The target was the Matrin-type domain-containing protein.

Target sequence: MSLKRDKWDAVFSQLVRERTNWTCDYCGRFFHHEKQKLHCSHFKSRRHKSTRYHPYNAFAHCVGCHRKLEEDPHEFTMHANIIYGEMTIDRVARLASIPVRLKPWQMDDIYQHMKTELERLQELRAGGVTCRLGFTLPEWYQDGITYRMGEAT

Starting minibinder sequence: MSFKELRDENLRKQLELLEKAAEEAKKQGGEFVRVKPEADSTMVEKENGVYLYPLPVEARDEGDKAIVDKEEVESRIELIKKVLQ

All structures and binding effects described here came from computation, not measurement.

For binding to the target, Arg76→Met was predicted to be detrimental. In the starting binder, this helix 2 arginine hydrogen-bonded to the backbone of target Ile83 and Tyr84 and lay against Tyr84. The variant could not be placed reliably, probably because a methionine side chain cannot donate those bonds. The starting design remained the template, meaning the best design so far and the base for the next variant.

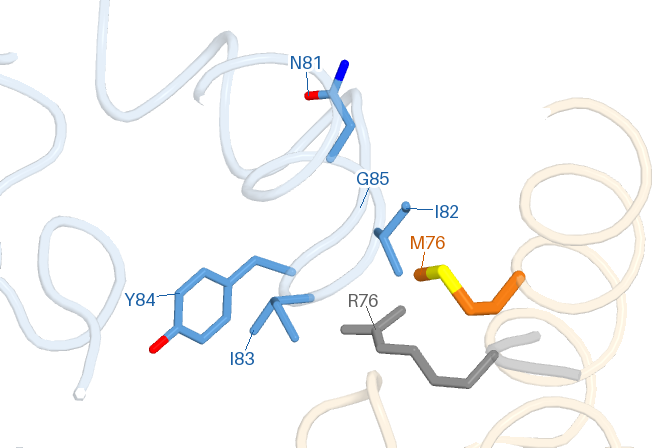
Arg76→Met near target Ile83 and Tyr84, with the old side chain gray, the new one orange and target residues blue. Dashes in these pictures mark polar contacts in a single prediction; the description keeps to bonds found in a majority of the models.

Relative to the template, Ile80→Val did not appreciably alter the modelled association. Both side chains, on helix 2, only grazed target Ile82, so there was apparently little to lose by removing one carbon. Binder Lys4 gained a salt bridge to target Glu75 without evident benefit, and the edit was not kept.

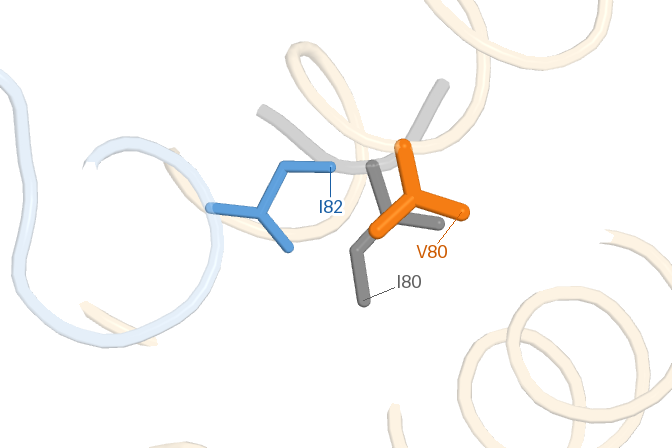
Ile80→Val beside target Ile82.

Leu79→Asn was binding-neutral in the prediction and was set aside. The helix 2 leucine had rested on target Ile82, whereas asparagine only brushed Asn81 and Ile82. The binder shifted, bringing its Tyr53 onto target Ile83 and taking its Glu58 off target Gly134, so gains may have offset losses.

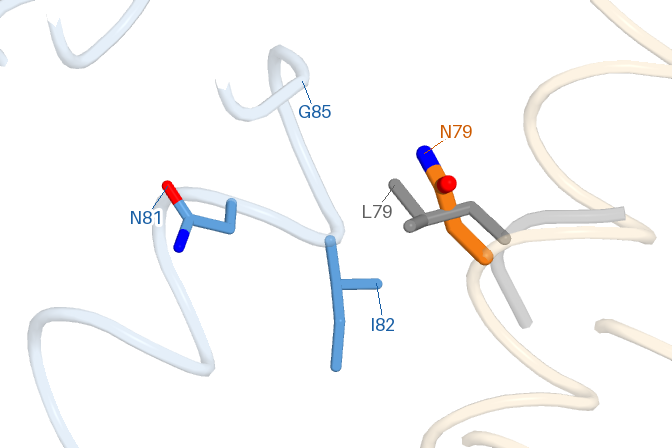
Leu79→Asn with target Asn81, Ile82 and Gly85.

Under Arg7→Leu, predicted affinity fell steeply, and the template stood. Arg7, in helix 1, had lain against target Tyr26 and formed a salt bridge with target Glu75. No dependable binding arrangement emerged with leucine, which is shorter and uncharged, suggesting that hydrophobic bulk alone could not serve here.

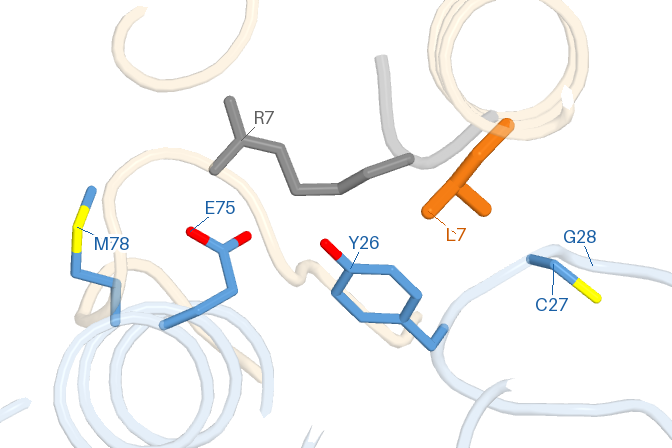
Arg7→Leu overlaid on the template's pose, near target Tyr26, Glu75 and Met78.

Binding was computed for Ala59→Lys, which hurt it. This loop alanine sat at the fringe of target residues Cys131 to Gly134. The variant had no trustworthy placement and was dropped; a long, charged side chain may have been hard to accommodate beside that target loop.

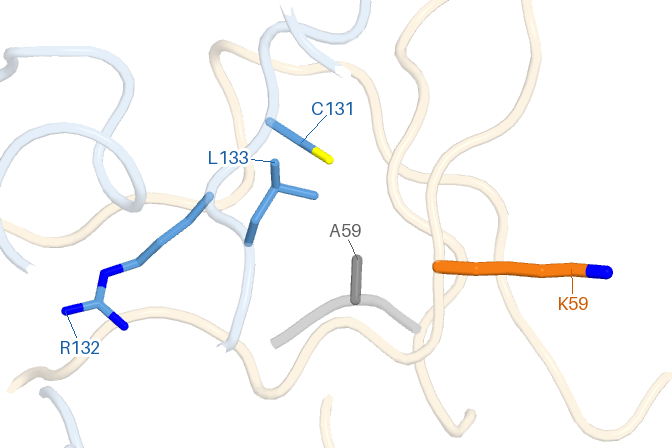
Ala59→Lys overlaid on the template's pose, near target Cys131, Arg132 and Leu133.

Next came Lys65→Glu/Val83→Thr, which tended to leave predicted binding alone. Binder position 65, in strand 5, made no lasting target contact with either charge. In helix 2, Val83 had touched target Ile82, while threonine met target Met78 as the binder moved. Other contacts were traded, with binder Ile80 gaining target Ile82 and binder Phe3 losing target Tyr26, for example. Neither edit was retained.

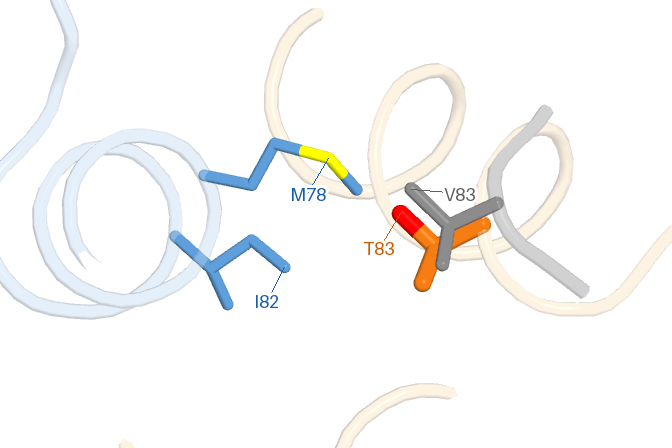
Val83→Thr near target Met78 and Ile82, with the template superimposed on the variant's pose.

For modelled binding to the target, Lys4→Arg was beneficial, and this variant became the template. Neither residue at this helix 1 position held a steady target contact, so direct interactions did not explain the gain. Elsewhere, binder Leu79 and Ile80 settled against target Asn81 and Ile82, respectively, while binder Glu58 left target Gly134.

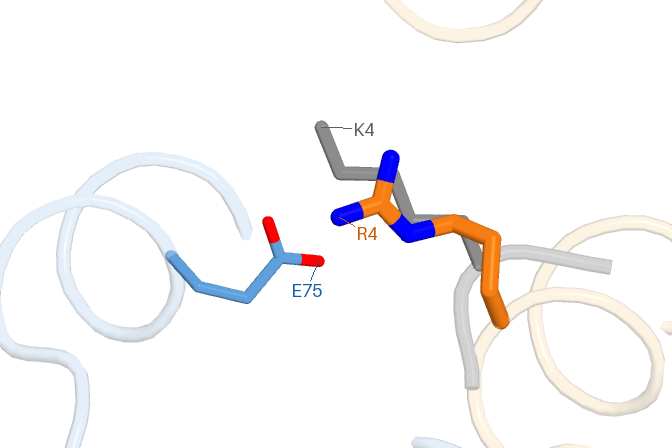
Lys4→Arg with target Glu75.

Compared with the new template, Pro56→Lys left the predicted association about the same and was not adopted. The loop proline had skimmed target Ile82 and Ile83; lysine reached target Tyr56 and Tyr84. The binder also shifted and its Pro54 lost target Cys131, perhaps cancelling any benefit from the aromatic contacts.

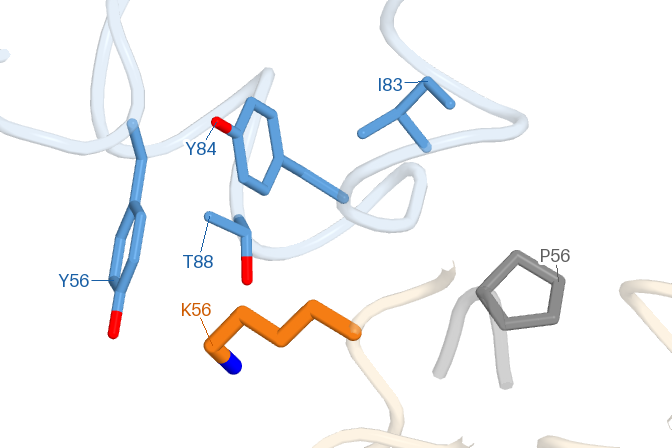
Pro56→Lys near target Tyr56, Ile83 and Tyr84, with the template superimposed on the variant's pose.

Glu58→Lys was a predicted loss for binding. The loop glutamate had leaned on target Tyr56, and in the starting design had also hydrogen-bonded to it. Lysine reverses the charge and cannot accept such a bond, either of which might explain why its binding mode was uncertain. The edit was discarded.

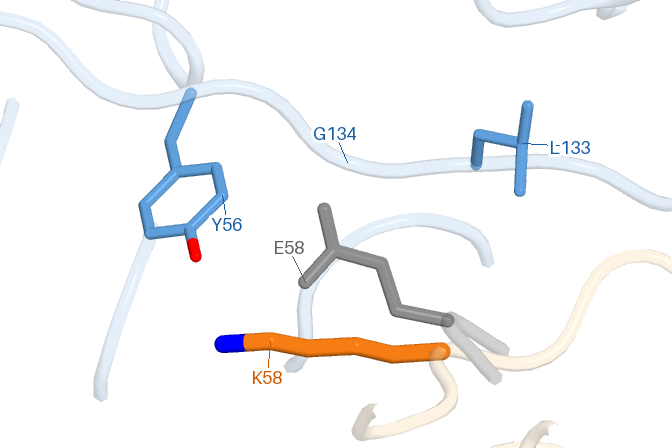
Glu58→Lys overlaid on the template's pose, near target Tyr56, Leu133 and Gly134.

Under Glu38→Thr/Lys46→Tyr, computed affinity hardly moved. Threonine gave up the loop glutamate's faint contact with target Gly128, Val129 and Thr130. In strand 2, tyrosine reached target Phe30, where lysine had made no steady contact. The effects may have been small or opposed, and neither edit was carried forward.

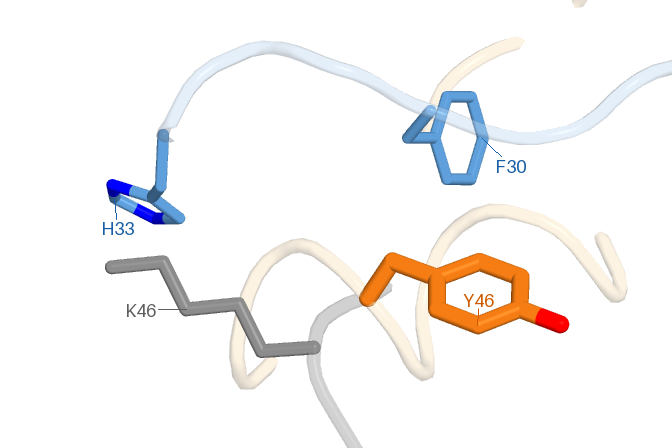
Lys46→Tyr with target Phe30 and His33.

Binding was modelled for Val50→Phe/Pro54→Ser, which helped it greatly. Both edits lay in strand 3. Val50 had no stable target contact, but phenylalanine lay against target Phe30, and their backbones formed a hydrogen bond. Pro54 had rested on target Cys131, whereas serine only skirted Thr130, Cys131 and Arg132. Binder Arg4 also gained a salt bridge to target Glu75, and binder Leu6 and Asp40 met target Cys27 and Cys131, respectively. Aromatic packing with backbone pairing was a plausible cause, but removing proline may also have relaxed the strand, and neither edit was tested alone. Both entered the template.

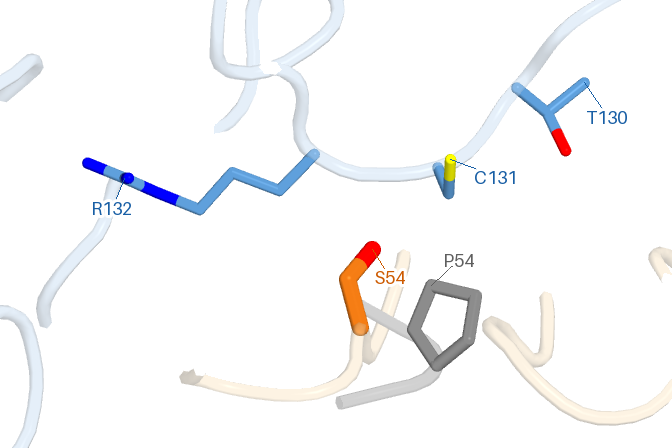
Pro54→Ser with target Thr130, Cys131 and Arg132.

Then came Ala59→Gln, which worsened predicted binding sharply and was rejected. Alanine had lightly touched target Arg132 and Gly134, while glutamine grazed Leu133. The binder moved, losing the contact of its Asp40 with target Cys131 and the hydrogen bonds from its Ser41 and Asn48 to target Thr130 and Arg29. Together with the lysine result, this suggested little room at position 59.

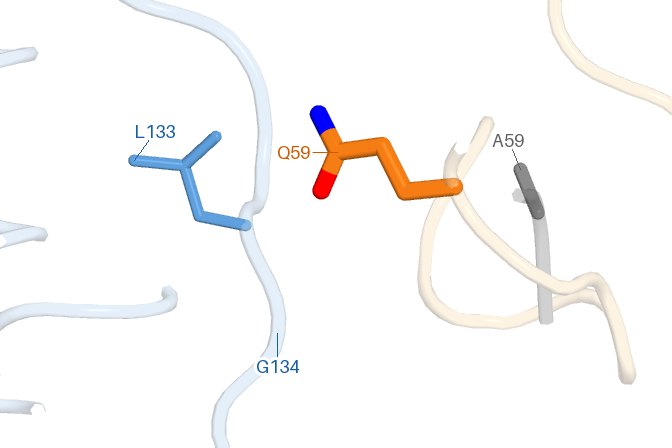
Ala59→Gln near target Leu133 and Gly134, with the template superimposed on the variant's pose.

For binding to the target, Glu72→Phe was computed to be strongly detrimental. The helix 2 glutamate had only marginal contact with target Tyr84, and the ring did little more with Ile83 and Tyr84. The binder shifted, breaking the links from its Arg4, Asp40 and Ser41 to target Glu75, Cys131 and Thr130, respectively. The cost seemed to lie in that wider disturbance, and the template was unchanged.

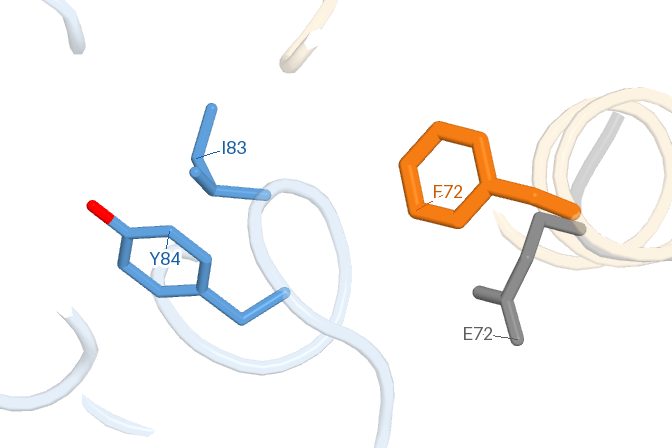
Glu72→Phe beside target Ile83 and Tyr84.

Relative to the template, Arg7→Lys/Arg76→Val greatly weakened the predicted association and was not kept. Binder Arg7 had engaged target Tyr26 and Glu75, while binder Arg76 hydrogen-bonded to the backbone of target Ile82 and lay against Ile82 and Tyr84. No reliable complex emerged. Lysine keeps the charge but lacks arginine's broad hydrogen-bonding group, and valine loses both reach and polarity; their shares of the loss could not be separated.

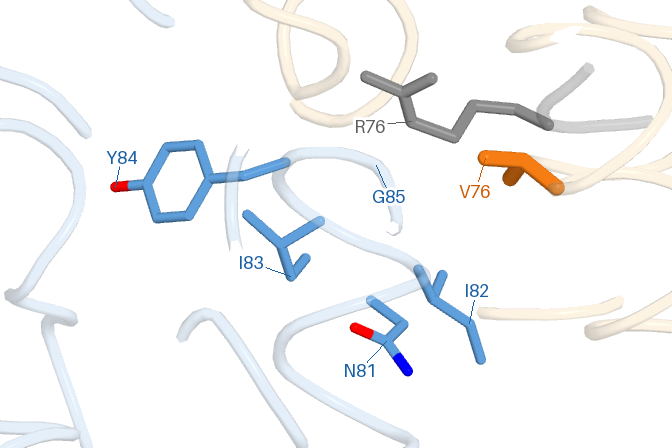
Arg76→Val with target Ile82, Ile83 and Tyr84.

Asp61→Val was a predicted gain for binding and joined the template. In strand 4, aspartate had contacted target Leu124, while valine contacted both Leu124 and Val129. A nonpolar side chain probably suited this hydrophobic pair better than a carboxylate. Binder Ala59 also gained a backbone-to-backbone hydrogen bond with target Arg132, and binder Ala66 met target Cys131, although binder Leu79 lost target Asn81.

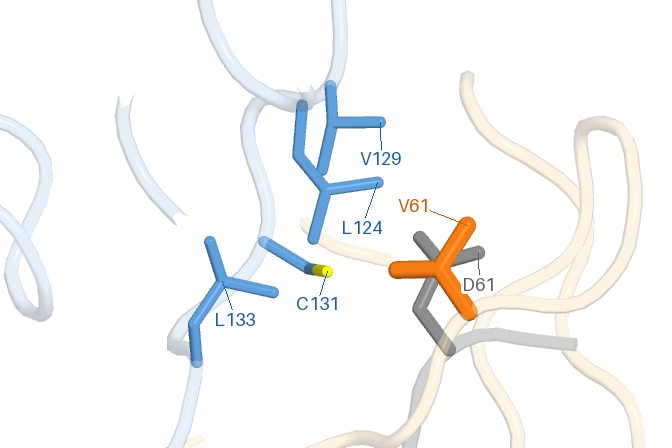
Asp61→Val with target Leu124, Val129, Cys131 and Leu133.

Under Val57→Leu, expected affinity stayed about level, and the edit was left out. Either loop residue made only glancing contact with target Arg132. Binder Glu58 picked up target Leu133, with no clear benefit.

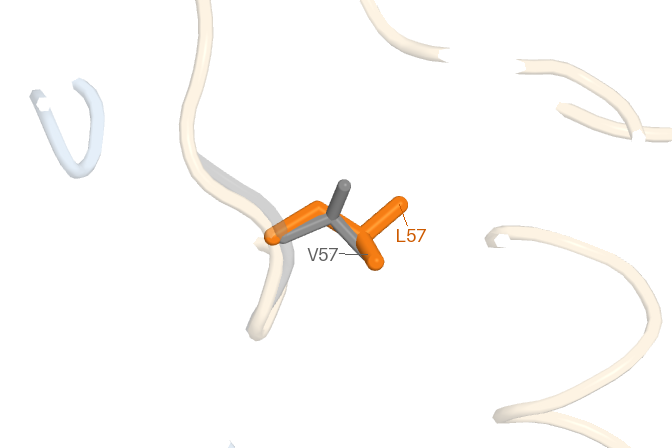
Val57→Leu, with no target residue near enough to be drawn.

The best design overall carried Lys4→Arg/Val50→Phe/Pro54→Ser/Asp61→Val and was predicted to bind far better than the start, with a confidently modelled interface.

Final sequence: MSFRELRDENLRKQLELLEKAAEEAKKQGGEFVRVKPEADSTMVEKENGFYLYSLPVEARVEGDKAIVDKEEVESRIELIKKVLQ

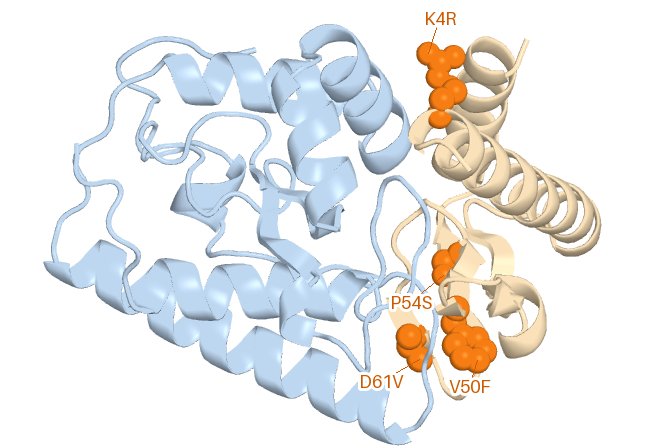
The final complex, with the target pale blue, the binder pale orange and side chains that differ from the start as orange spheres.

The predictions favored arginine at binder position 7, against target Tyr26 and Glu75, and at position 76, bonding to the target backbone from Ile82 to Tyr84. They also preferred arginine to lysine at binder position 4, for unclear reasons. Binder Phe50, facing target Phe30, was favored together with Ser54, as was a small hydrophobic residue at binder position 61 against target Leu124 and Val129. In the binder loop, the preferred residues were Glu58, beside target Tyr56, and a compact Ala59, whose backbone paired with target Arg132.

Binder Phe3, Asn10 and Leu52 supplied further packing or backbone hydrogen bonds but were never varied, while binder positions 79, 80 and 83, around target Ile82, tolerated the edits tried. The predictions argued against replacing Arg7 or Arg76 with nonpolar residues, reversing the charge at 58, lengthening the side chain at 59, or placing a bulky aromatic ring at 72.